# Designing a minibinder against GbsR

The target is GbsR, a MarR-family DNA-binding transcriptional regulator from Catalinimonas alkaloidigena.

Target sequence: MTEEARMKFAEEAGLLFENAGLTRMAGRLYGYLLVAEQEQVSFNALIQKLQASKSSISLSTRMLQQAMFIEAVTLPGDRKTYFRVRSNFMEMFQKSAAETARFKSLFGRALELRVDATDDVGKYLKEAHHFYSWIENQMPDLIERWKRERERL

Starting minibinder: GYTLADAAAQGSNYLNLVALVIADVDQDPDVSAADLGNFLKDVRRNFRAFVRRARRLLRANGYSDDQIDAVLRPHRRRYRALRDAIRRRERARR

Modelled complex:
């Protein structure tokens, strides 16, 4: 993969992150780390590769660390700060399970508050509540099945 | 859906991180005026994008313009203060 292709991918990730409510720079930084040849990339290398200000990289790395997308790493005998993608997919999956329970509760409460649940909104709420209830019921088994599946990697 | 609490939390979190970066600038005299100019440009773009997205999502979830303006007004006020703080540091380094 060429460096030009890596930078193109980083720009695409930037747009995706912006749509998700994060910043374009955070998306560019994360996307670059996903395709970098090195397992971890130094703070100064990120400034140069992304052609961004030191302060903008500092903001973006803080944002990504807070969101648990990346982690800071120090290497033996090296004073530089490096960043790498967090490899703990199970933490992300467990966070998603908690959000599923929150959405189930939200849609259930909304449905209870409606006088007439036969209109389009009521039909949506019934389906949404049922879907999130079904997903929630599947999650413990899916987590255990994934734990077994990941051992085959 | 996207709520007024979400908009309040997202705006506060972003601006808190900007404030932390400004505090780092005070500890690093090697940060140039050019760096701060580019940083301000990014902060402005990101804040405007946040406001646009938050208004769109809140309207889609049934909130009134008055409710939306009330949750965003403190963020606009704080953004302006942080913008001015960056500009002061930029001018001091020219």
């Amino acid at each position: 993969m060429t460096e030009e292709a890596r930078m193109k991918f980083a720009e695409e990730a930037g747009l995706l992150f912006e749509n998700a409510g994060l910043t374009r720079m955070a998306g560019r930084l994360y996307g670059y780390l996903l395709v970098a040849e090195q397992e971890q990339v130094s703070f100064n290398a990120l400034i140069q590769k992304l052609q961004a200000s030191k302060s903008s990289i500092s903001l973006s790395t803080r944002m990504l660390q807070q969101a648990m997308f990346i982690e800071a790493v120090t290497l033996p005998g090296d004073r530089k700060t490096y960043f790498r993608v967090r490899s703990n997919f199970m933490e992300m999956f467990q966070k998603s399970a908690a959000e599923t329970a929150r959405f189930k509760s939200l849609f259930g409460r909304a449905l209870e508050l409606r006088v007439d649940a036969t209109d389009d909104v009521g039909k949506y709420l019934k389906e949404a509540h049922h879907f999130y209830s079904w997903i929630e019921n599947q999650m413990p088994d899916l987590i255990e099945r994934w734990k077994r599946e990941r051992e085959r990697l | 859906g996207y709520t007024l609490a979400d908009a309040a939390a997202q705006g506060s979190n972003y601006l808190n991180l900007v404030a932390l970066v400004i505090a780092d600038v005070d500890q690093d005299p090697d940060v140039s005026a050019a760096d701060l100019g580019n940083f301000l440009k990014d902060v402005r773009r990101n804040f405007r994008a946040f406001v646009r997205r938050a208004r769109r999502l809140l309207r889609a979830n049934g909130y009134s313009d008055d409710q939306i303006d009330a949750v965003l007004r403190p963020h606009r006020r704080r953004y302006r203060a942080l913008r001015d703080a960056i500009r002061r540091r930029e001018r001091a380094r020219r």

All structures and outcomes here are computed predictions, untested by experiment.

## Trial 1: L20E, A34D, R45Y and Q67E

Together, L20E, A34D, R45Y and Q67E likely favor complex formation. On binder helix 1, L20 only grazes target R62, whereas E20 forms a salt bridge with it. On helix 2, R45 has no steady partner, but Y45 lies against target E18 and R24 and hydrogen-bonds to both. Binder positions 34 and 67 stay off the interface. The new contacts look sensible, though no swap can be credited individually. All four enter the baseline, the best design so far.

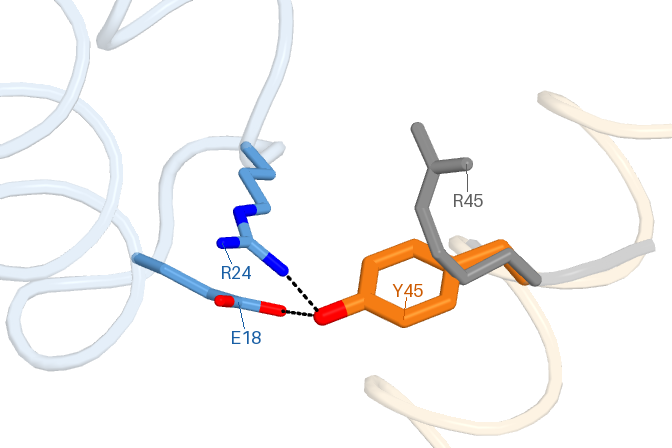
R45Y beside target E18 and R24, with the old side chain gray, the new one orange and target residues blue. These views use one predicted model apiece and draw its polar contacts as dashes; a bond that most other predictions lack is treated as absent in the text.

## Trial 2: L17T and Y45F

After L17T and Y45F, predicted affinity is lower. L17, on helix 1, rests on target M63; T17 also touches L59 and R62 and hydrogen-bonds to Q66. F45 still leans on target R24 but, lacking the hydroxyl, loses both hydrogen bonds, along with the packing on E18. Either that loss or a polar threonine beside hydrophobic target residues could be the cost. The baseline stands.

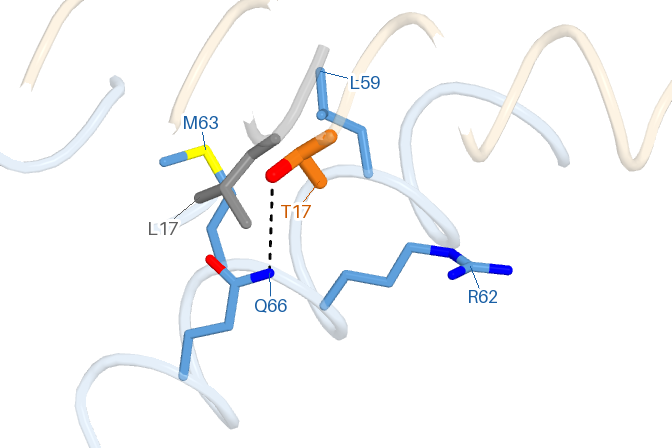
L17T with target L59, R62, M63 and Q66.

## Trial 3: S32P and N46D

Judged against the baseline, S32P and N46D improve predicted binding. Binder position 32, in the loop between the first two helices, has no steady contact either way, and D46 sits on target T23 just as N46 does. The contacts don't explain the gain, though proline might stiffen the loop and aspartate might suit the nearby positive charge of target R24. Both swaps are carried forward.

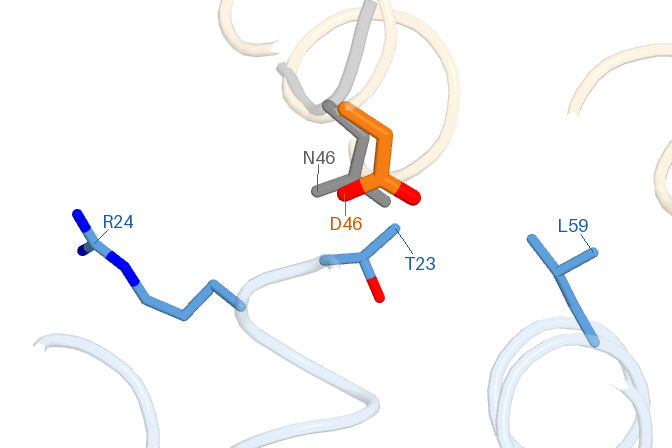
N46D with target T23, R24 and L59.

## Trial 4: F39Q and D42Y

F39Q and D42Y likely disfavor complex formation strongly. The F39 ring, on helix 2, covers target S55, S56 and L59. Glutamine keeps S55 and hydrogen-bonds to the S56 backbone, but leaves L59. Y42 trades the aspartate's hydrogen bond to target S56 for packing on M25, and binder D35 stops packing on target S53 and K54. Uncovering the leucine plausibly hurts, though either swap could be responsible. Neither is kept.

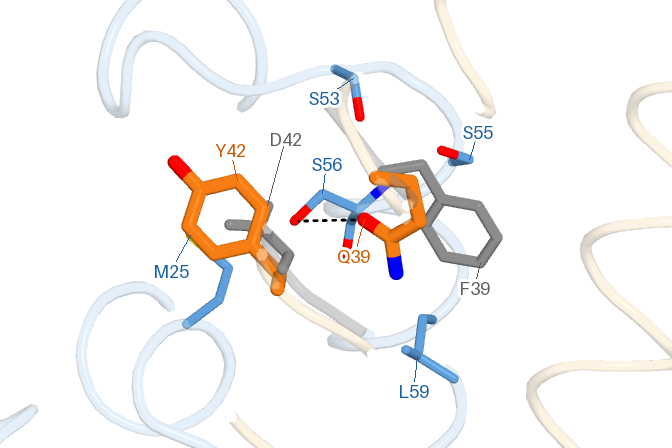
F39Q and D42Y with target M25, S53, S55, S56 and L59.

## Trial 5: E20R, D24Y, D42I and D46E

With E20R, D24Y, D42I and D46E, predicted affinity is much lower, and the binder cannot be placed reliably. In the baseline, E20 and D24 both pair with target R62; the swaps remove both acids and put a like charge in their place at position 20. Isoleucine cannot make D42's hydrogen bond to target S56, and E46 lengthens the side chain beside T23. Lost charge complementarity is a reasonable guess, and the baseline stays.

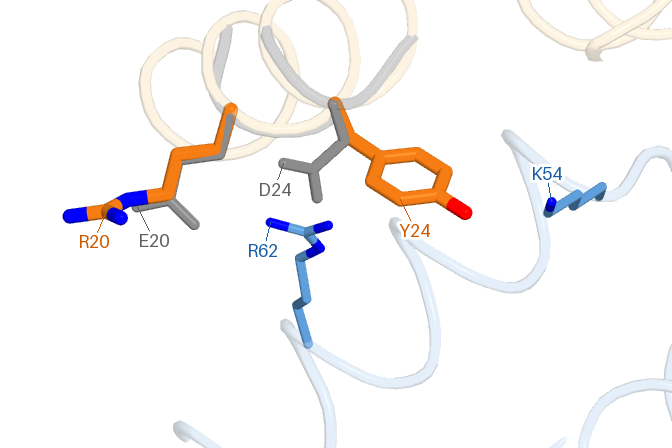
D24Y and E20R laid onto the baseline pose, with target K54 and R62.

## Trial 6: L17V and E20Q

Relative to the baseline, L17V and E20Q leave predicted binding about the same. V17 keeps target M63 and adds L59 and R62, while neutral Q20 only brushes R62. Unless the swaps offset each other, the E20 salt bridge seems dispensable, perhaps because binder D24 still pairs with that arginine. Neither is adopted.

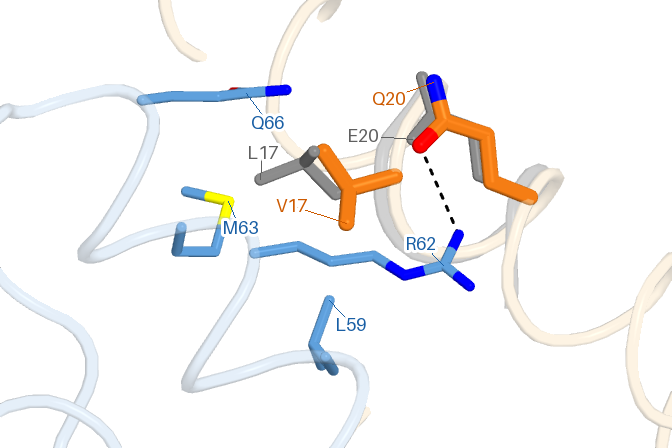
L17V and E20Q with target L59, R62, M63 and Q66.

## Trial 7: Y14F, D35N, F39L and V43P

Y14F, D35N, F39L and V43P likely weigh heavily against complex formation, and no dependable pose emerges. Baseline Y14 lies across target T23, L59 and M63, while D35 hydrogen-bonds to S55 and the backbone of K54 and S55. The swaps remove the former's hydroxyl and the latter's charge, and take the F39 ring off target L59. V43 has no steady contact, but a proline there could kink helix 2. The causes can't be separated, and all four are dropped.

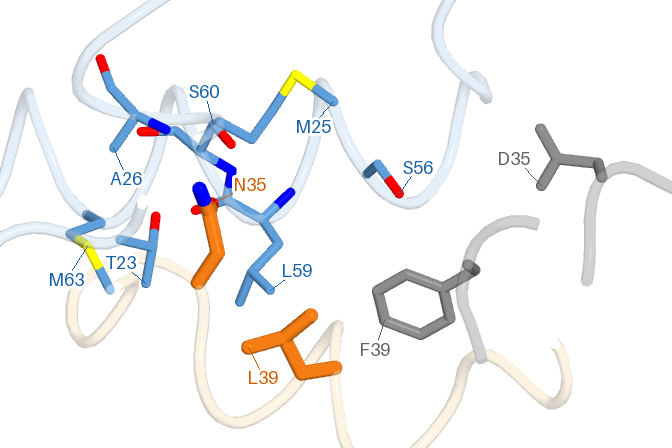
D35N and F39L overlaid on the baseline pose, with target residues including S56, L59 and M63.

## Trial 8: E20L and Y45R

After E20L and Y45R, predicted affinity is essentially unchanged. Both restore starting residues: L20 gives up the salt bridge to target R62, and R45 loses the tyrosine's hydrogen bonds and sits near the like charge of target R24. Binder A49 does gain packing on target E18. Evidently the contacts gained in trial 1 are not essential in this background, so they may not explain that gain. The baseline keeps E20 and Y45.

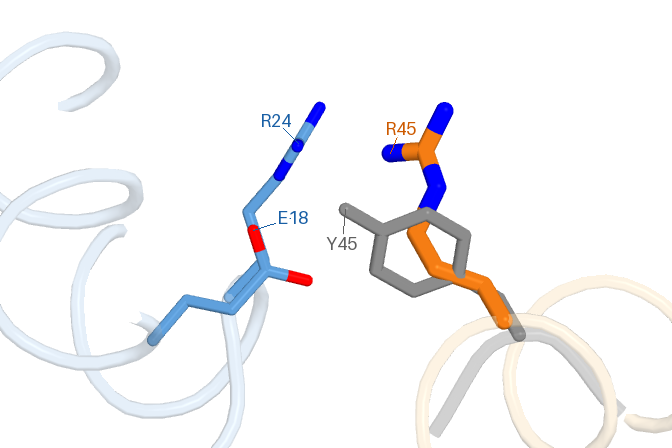
Y45R with target E18 and R24.

## Trial 9: G1R, N13K, D46I and A49S

Against the baseline, G1R, N13K, D46I and A49S greatly diminish predicted binding. K13, on helix 1, loses the asparagine's hydrogen bond to target Q66. I46 still touches target T23, while positions 1 and 49 lose only glancing contacts. Binder Y14, though unchanged, comes away from target T23, L59 and M63, which suggests that the swaps unseat this part of helix 1. None is retained.

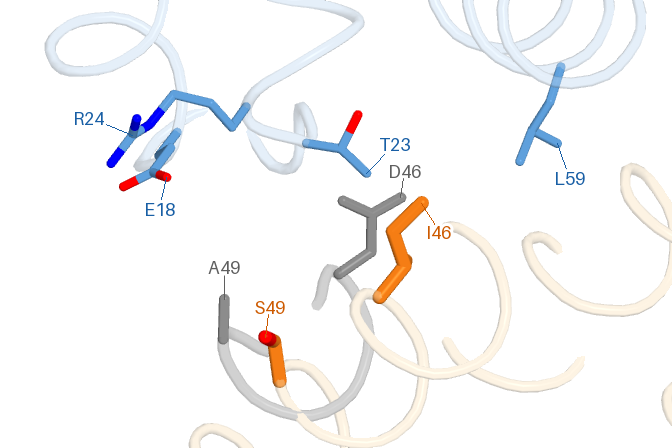
D46I and A49S with target E18, T23, R24 and L59.

## Trial 10: L17F, V21S, D24W and D42Y

L17F, V21S, D24W and D42Y likely make complex formation much less favorable, leaving the binder's position uncertain. Baseline V21, on helix 1, nestles among target S55, S58, L59 and R62, where serine would offer less nonpolar surface. The other swaps add bulky rings beside target M63, R62 and S56, two of them replacing acids that make polar contacts. Crowding and lost contacts could both contribute. The baseline is unchanged.

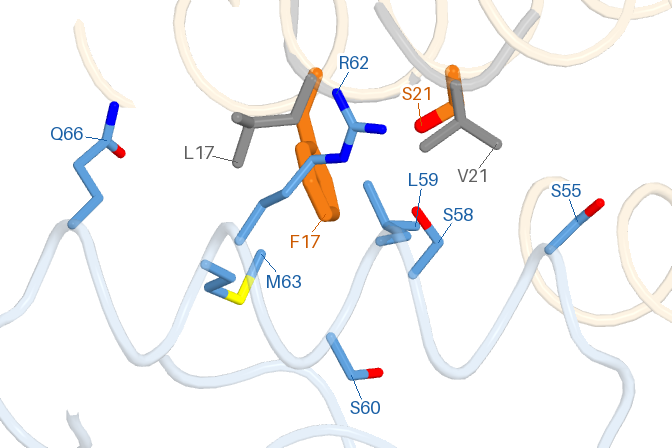
L17F and V21S placed on the baseline pose, with target residues including S55, S58, L59, R62 and M63.

## Trial 11: D24E, D28E, F39K and D46E

Following D24E, D28E, F39K and D46E, predicted affinity falls sharply, with no trustworthy pose. Three swaps keep their charge but lengthen the side chains facing target R62, K54 and T23, respectively. F39K puts a charge where the ring covers target L59, making it the likeliest suspect on chemical grounds. The set is discarded.

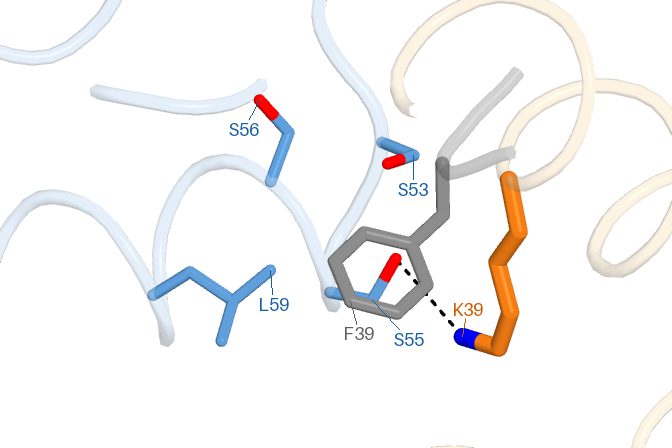
F39K with target S53, S55, S56 and L59.

## Trial 12: V18W, V21M, F39S and A49Y

Compared with the baseline, V18W, V21M, F39S and A49Y give far weaker predicted binding. W18 still touches target L59, as the valine does, but M21 keeps only S55 and S39 merely skims S53, S55 and S56. Binder Y14 also leaves the leucine, so target L59 loses three partners. Y49 gains packing and a hydrogen bond on target E18, apparently too little to compensate. The baseline holds.

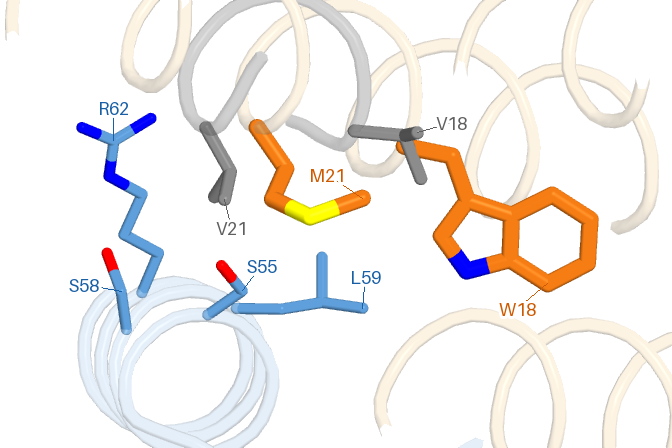
V21M and V18W with target S55, S58, L59 and R62.

## Trial 13: V21R, V31S, F39N and D42Q

V21R, V31S, F39N and D42Q likely disfavor the complex by a wide margin, and no clear binding mode is found. Two nonpolar partners of target L59 become charged or polar, with R21 also facing target R62. Q42 alters the hydrogen-bond partner of target S56, while loop residue V31 has only a light touch on S55 to lose. Poorer hydrophobic packing is again a plausible cause, and nothing carries forward.

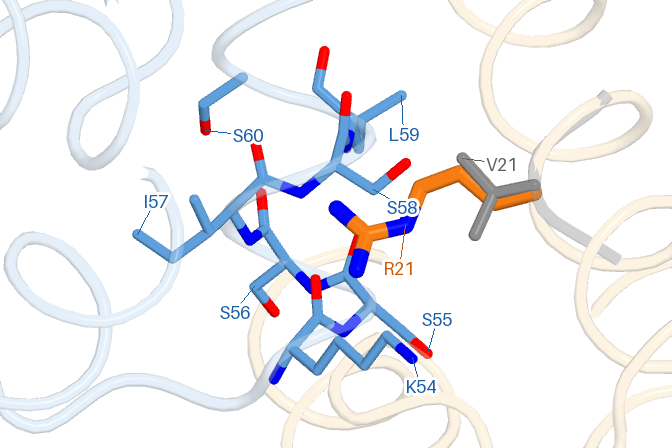
V21R superposed on the baseline pose, with target residues K54 through S60.

## Trial 14: D28Y, V43F, Y45D and R56T

After D28Y, V43F, Y45D and R56T, predicted affinity is lower. Y28, in the binder's loop, loses the salt bridge to target K54, and D45 no longer engages E18 or R24. F43 finds no partner, and T56 drops a marginal contact with target N19. Binder Y14 and R53 also leave target L59 and G21, respectively. Since Y45 proved replaceable in trial 8, the lost salt bridge and looser packing may matter more. The baseline remains.

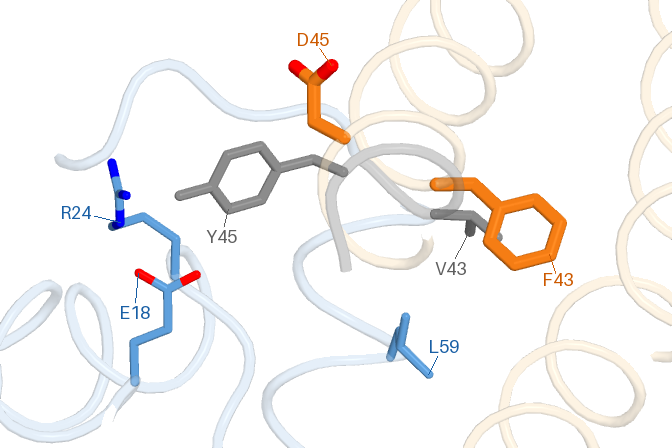
Y45D and V43F with target E18, R24 and L59.

## Trial 15: D24E and R52K

Measured against the baseline, D24E and R52K make little difference to predicted binding. E24 preserves the salt bridge to target R62 and adds a hydrogen bond to S58, while binder V21 slips off R62. Position 52 has no steady contact either way. Either acid seems acceptable at 24, so D24E alone is unlikely to explain trial 11. Neither swap is taken up.

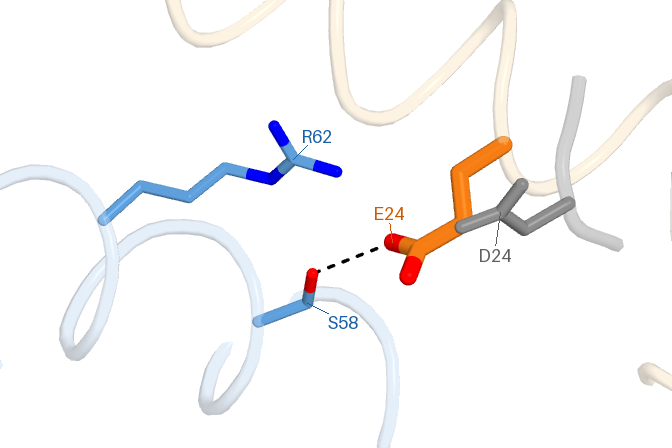
D24E with target S58 and R62.

## The final design

The best design comes from trial 3 and carries L20E, S32P, A34D, R45Y, N46D and Q67E. It is predicted to bind far better than the start, with a confidently modelled interface.

Final sequence: GYTLADAAAQGSNYLNLVAEVIADVDQDPDVPADDLGNFLKDVRYDFRAFVRRARRLLRANGYSDDEIDAVLRPHRRRYRALRDAIRRRERARR

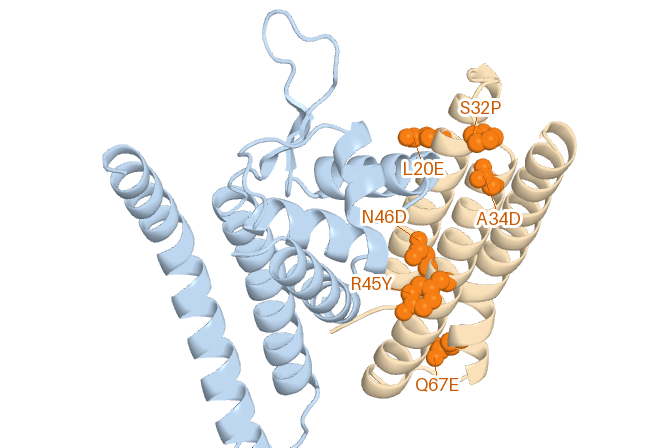
The final complex, with the target pale blue, the binder pale orange and side chains that differ from the start as orange spheres.

## What this target wants

The predictions favor nonpolar cover over target L59 and M63, supplied by binder Y14, V18, V21 and F39, with leucine or valine at 17. Around that core they favor acids: aspartate or glutamate at binder position 24 for target R62, D28 for K54, D35 for S55 and the adjacent backbone, and D42 for S56. Binder N13 adds a hydrogen bond to target Q66. The best design also has P32 in the loop and D46 beside target T23, while its E20 and Y45 appear optional.

The predictions argue against polar or charged replacements for V21 and F39, bulky rings at 24 or 42, proline within helix 2, and anything that lifts Y14 off the target. Because the swaps always come in groups, these preferences are inferences rather than single-residue effects.